A glycine, with no side chain to cover its backbone, lay at the heart of the site on bacterial integration host factor subunit alpha, in a loop just beyond a helix. The binder was a nanobody, and both chains are numbered sequentially, without an antibody scheme. All structures and binding outcomes described here were predicted computationally, not measured.

Target sequence: MTKLEVATTLRERTGLSQKQALECVEIFLDSVKESLKAGEKVSLVGFGTFYLKEKNERKGRNPRTGEQIMIPAKSIVSFKPGKEFREQVNGEV

Starting nanobody: EVQLVESGGGLVQAGGSLRLSCVASGITIKNAFLAWYRQPPGNERDWVATIASSDTYYADSVKGRFTVSRDNAKNTLYLQMNSLEPEDTATYYCWDRKNDIWGQGTLVTVSS

At the start, this glycine, Gly39, lay against the binder's Phe33 in CDR1 and Trp95 and Arg97 in CDR3. The framework and CDR2 met the target's helix at Lys37 and Ala38. This design was the first running best.

In the first trial, with lysine in place of Arg97, predicted binding came out about equal to the running best. Lysine still touched the target's Gly39 but lost the hydrogen bond to the Leu52 backbone and the salt bridge with Glu54, suggesting that neither was essential here. Arginine was retained.

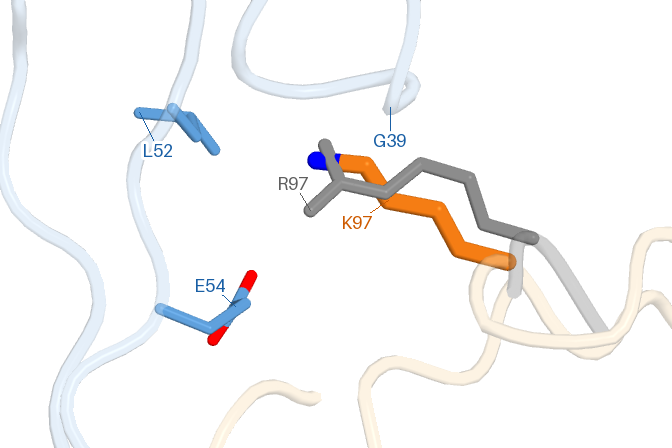
Lysine (orange) in place of the binder's Arg97 (gray), with target residues Gly39, Leu52 and Glu54 in blue. Here and below, any dashes link polar atoms that lie close in one sampled model; the text follows the consensus of the predictions, so the two can differ.

Arginine in place of Phe33, together with serine in place of Trp95, greatly hindered modelled binding. Both rings had covered the target's Gly39, and Phe33 had also reached Ala38 and Leu52. The variant could not be placed reliably, perhaps for want of this aromatic cover, though neither substitution was tested alone.

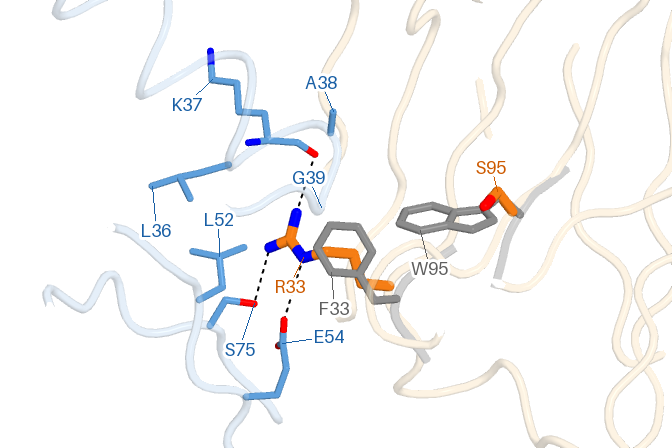
Arginine in place of Phe33 and serine in place of Trp95, near target Ala38, Gly39 and Leu52.

Introduced into CDR2, aspartate in place of Ser54 produced no net change in predicted binding. Serine had only grazed the target's Ala73, and aspartate brushed Pro72 and Ala73, neither of which offered a charged partner. The substitution was not kept.

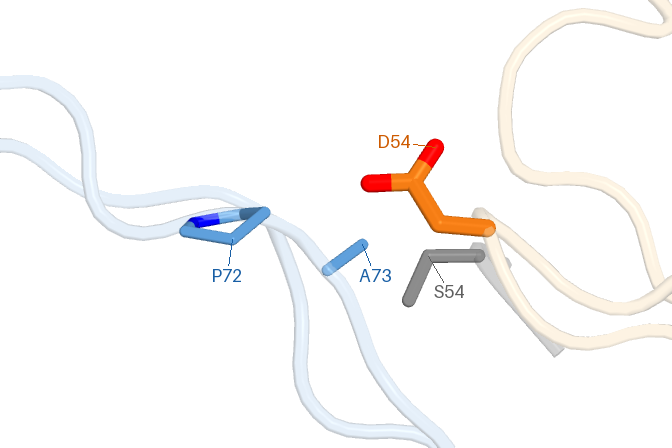
Aspartate in place of Ser54, beside target Pro72 and Ala73.

With serine in place of Thr28 in CDR1, computed binding came out about level with the running best. Neither residue made lasting contact with the target, and threonine stayed.

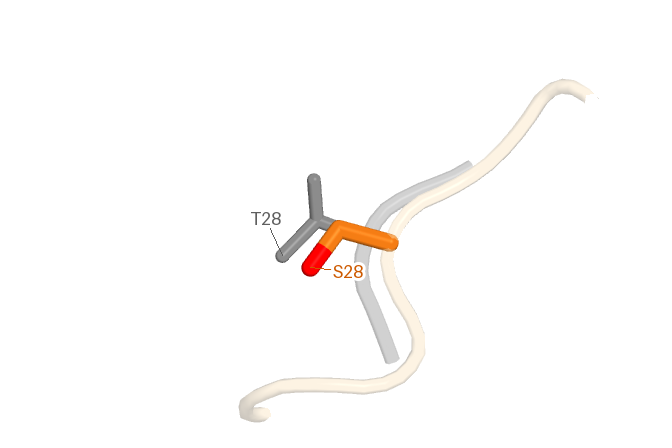
Serine in place of Thr28, with no target residue close enough to draw.

Alanine in place of Asn31 and serine in place of Arg97 together severely hindered predicted binding. Asn31 had rested on the target's Ala73, while Arg97 had spanned Gly39, Leu52 and Glu54. No dependable complex emerged. Since lysine had been tolerated, position 97 may have needed length or positive charge, but the loss of Asn31 could also have mattered.

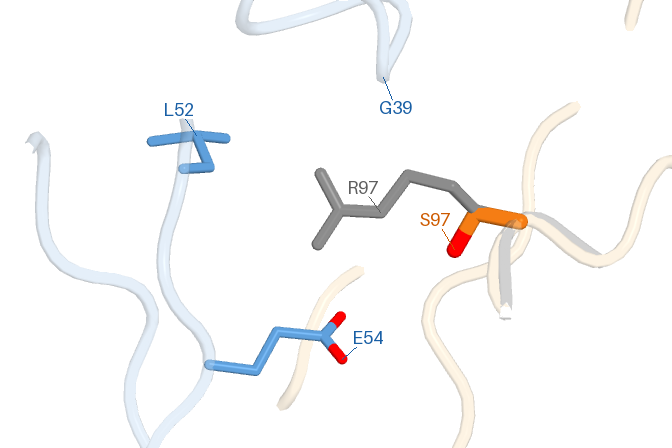
Serine in place of Arg97, overlaid on the earlier pose near target Gly39, Leu52 and Glu54.

Introduced alone, histidine in place of Phe33 produced a large loss in modelled binding, leaving no convincing arrangement of the two proteins. Histidine is aromatic but smaller and more polar, so the patch formed by the target's Ala38, Gly39 and Leu52 appeared to prefer a hydrophobic ring.

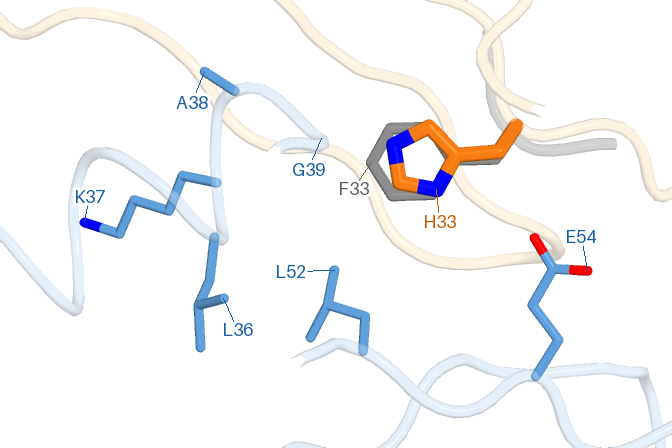
Histidine in place of Phe33, near target Ala38, Gly39 and Leu52.

With threonine in place of Ser53 and glutamine in place of Tyr57, predicted binding came out far weaker than for the running best. In CDR2, Ser53 had lain against the target's Ala73 and Lys74, and Tyr57 against Lys37. The variant's position was uncertain, and either added branching or the missing ring could have been responsible.

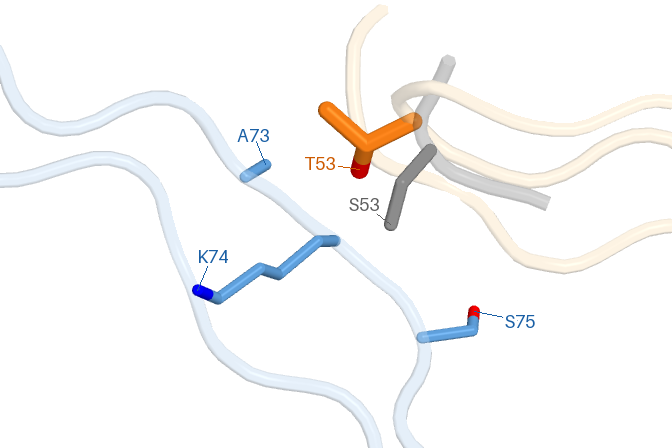
Threonine in place of Ser53, overlaid on the earlier pose near target Ala73, Lys74 and Ser75.

For this binder, tryptophan in place of Tyr57 helped predicted binding and gave a new running best. The indole kept the contact with the target's Lys37 and also reached Leu52. Its broader face probably covered more of the lysine's hydrocarbon stem and the nearby leucine.

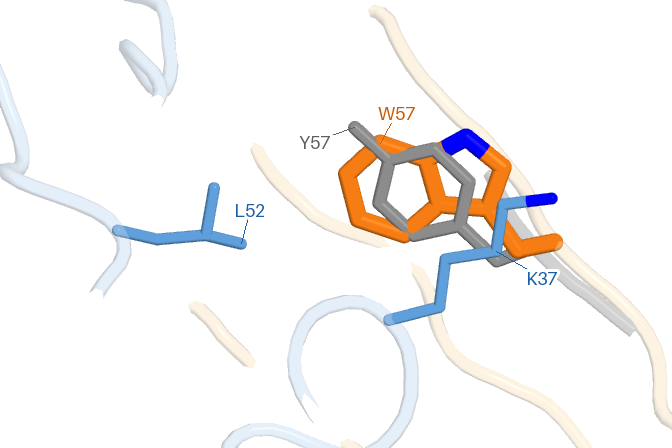
Tryptophan in place of Tyr57, with target Lys37 and Leu52.

Introduced into that running best, arginine in place of Trp57 produced a large loss in computed binding. No credible interface replaced the one in which the indole had met the target's Lys37 and Leu52. Arginine lacked the ring shared by tyrosine and tryptophan, and Lys37 may also have repelled it.

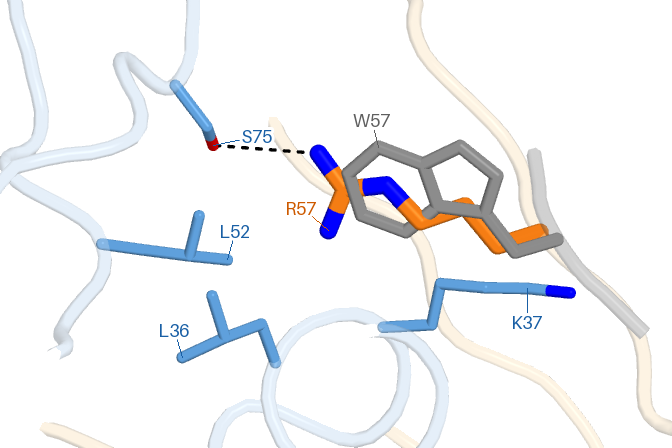
Arginine in place of Trp57, near target Lys37 and Leu52.

With glutamine in place of Ser53 and arginine in place of Ser54, predicted binding came out stronger, and both were carried forward. Ser53 had by then touched only the target's Ala73, whereas glutamine lay against Ala73 and Lys74 and hydrogen-bonded to Glu54 and Ser75, including the latter's backbone. Position 54 exchanged a glancing contact with the target's Ala73 for packing against Pro72. The long amide's reach to the target's strands was a plausible cause, although the trial did not isolate it.

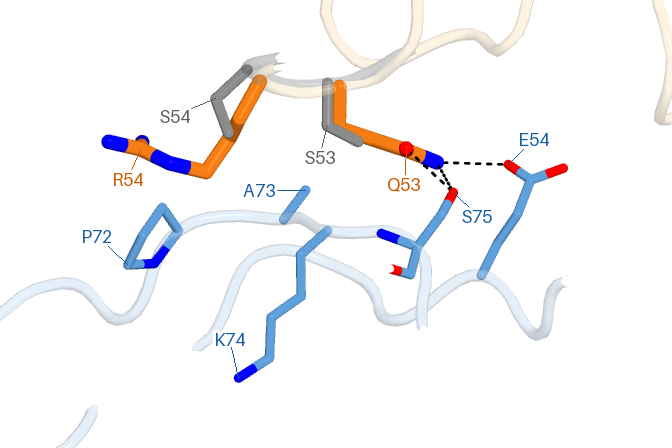
Glutamine in place of Ser53 and arginine in place of Ser54, with target Glu54 and Pro72 to Ser75.

Lysine in place of Phe33, combined with asparagine in place of Gln53, greatly hindered modelled binding, and the complex was left poorly defined. Lysine would have brought charge to the target's nonpolar Ala38, Gly39 and Leu52, while the shorter amide may have fallen short of Glu54 and Ser75.

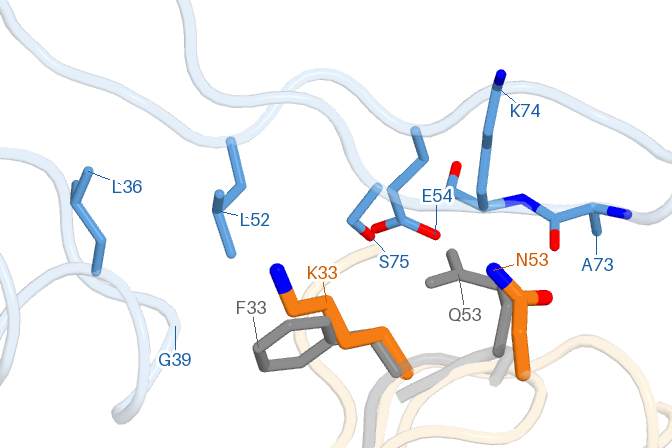
Lysine in place of Phe33 and asparagine in place of Gln53, overlaid on the earlier pose near target Gly39, Leu52, Glu54 and Ser75.

Introduced together, tryptophan in place of Thr50 and serine in place of Trp95 produced a steep loss in predicted binding. The framework's Thr50 had hydrogen-bonded to the backbone of the target's Lys37, and Trp95 had covered Gly39. No reliable pose remained, possibly through crowding at the helix, a gap over the glycine, or both.

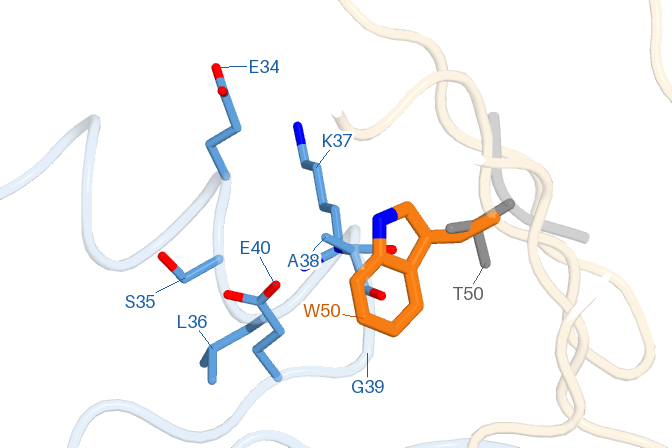
Tryptophan in place of Thr50, overlaid on the earlier pose near target Lys37, Ala38 and Gly39.

With glutamate in place of Asp55 and arginine in place of Lys98, computed binding came out stronger, and the pair entered the running best. In CDR3, Lys98 had had no stable partner, but arginine formed a salt bridge with the target's Glu54 and a hydrogen bond to Asn56. Position 55 in CDR2 made no persistent contact before or after, and the binder's Phe33 lost its contact with the target's Ala38. The contacts pointed to arginine, whose guanidinium can engage several acceptors, but a contribution from glutamate was not excluded.

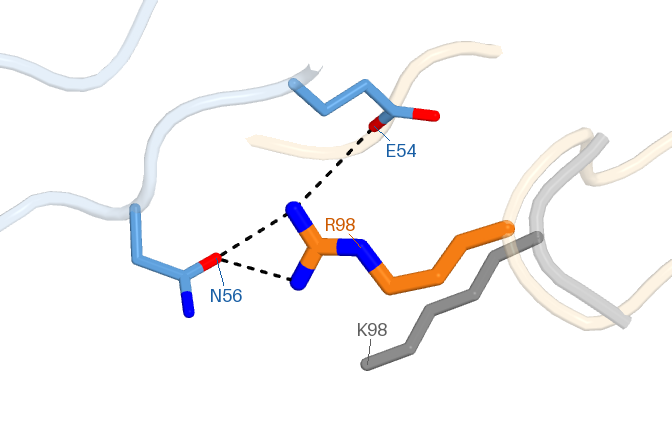
Arginine in place of Lys98, with target Glu54 and Asn56.

Glycine in place of Phe33 and proline in place of Arg98 severely hindered predicted binding, yielding no trustworthy complex. The pair removed both the ring lying on the target's Gly39, Leu52 and Glu54 and the polar links to Glu54 and Asn56. Either residue might also have reshaped its loop.

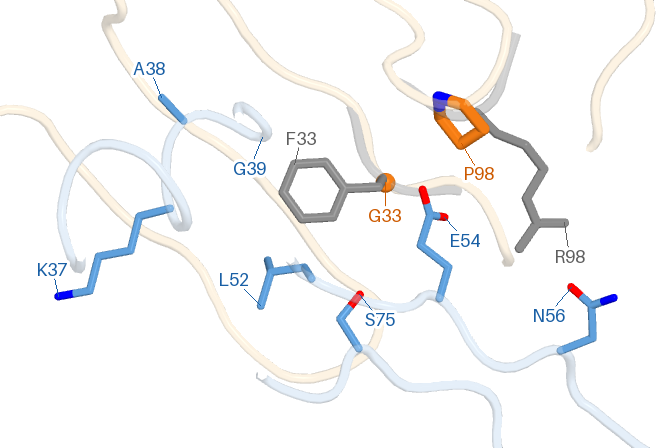
Glycine in place of Phe33 and proline in place of Arg98, overlaid on the earlier pose near target Gly39, Leu52, Glu54 and Asn56.

Introduced into the running best, leucine in place of Phe33 and aspartate in place of Trp57 produced a large loss in modelled binding, with no settled placement. Leucine offered no flat face to the target's Gly39, and aspartate, although opposite in charge to the target's Lys37, lacked the indole's packing surface. Their effects could not be separated.

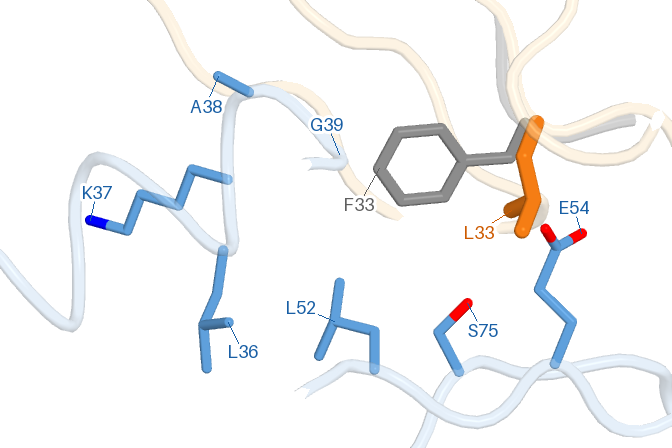
Leucine in place of Phe33, overlaid on the earlier pose near target Gly39, Leu52 and Glu54.

With histidine in place of Arg54 and tyrosine in place of Arg97, predicted binding came out far weaker, and the interface could not be resolved. Arg54 had by then only skimmed the target's Pro72 to Lys74, whereas Arg97 had bonded to the backbones of Gly39 and Leu52 and paired with Glu54. Position 97 therefore seemed the likelier, though unproven, cause.

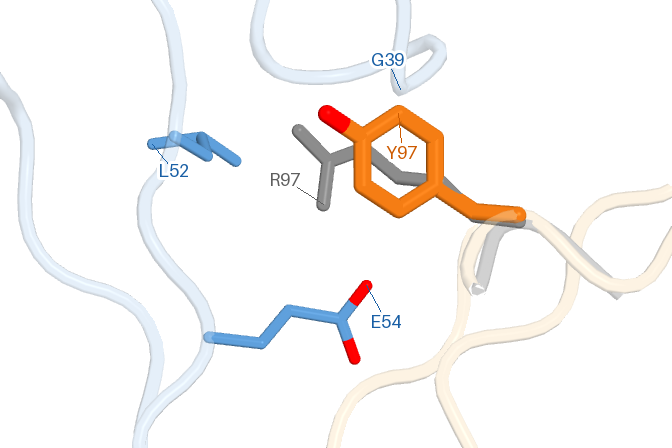
Tyrosine in place of Arg97, overlaid on the earlier pose near target Gly39, Leu52 and Glu54.

The best design overall came from the thirteenth trial and carried Gln53, Arg54, Glu55, Trp57 and Arg98. Its predicted binding was far better than at the start, and its interface was modelled with moderate confidence.

Final nanobody: EVQLVESGGGLVQAGGSLRLSCVASGITIKNAFLAWYRQPPGNERDWVATIAQRETWYADSVKGRFTVSRDNAKNTLYLQMNSLEPEDTATYYCWDRRNDIWGQGTLVTVSS

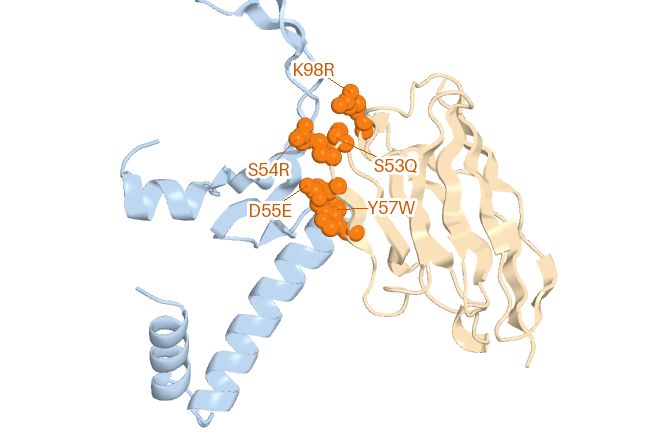
The final complex, with the target pale blue, the binder pale orange and the substituted side chains as orange spheres.

Overall, the predictions favored a binder with an aromatic core: Phe33 over the target's Gly39 and Leu52, Trp95 against the same glycine, and Trp57 along Lys37. The framework's Tyr37, Trp47 and Thr50 held the end of the target's helix, although the first two were never varied. Around this core they favored long hydrogen-bond donors, with the binder's Gln53, Arg97 and Arg98 converging on the target's Glu54. Lysine also served at position 97 in the starting design, and peripheral positions 28, 54 and 55 tolerated some change. The predictions argued most clearly against histidine at 33 and arginine at 57 and, from paired substitutions only, against other replacements of Phe33, bulk at 50, and loss of the ring at 95 or of the long cationic side chains at 97 and 98.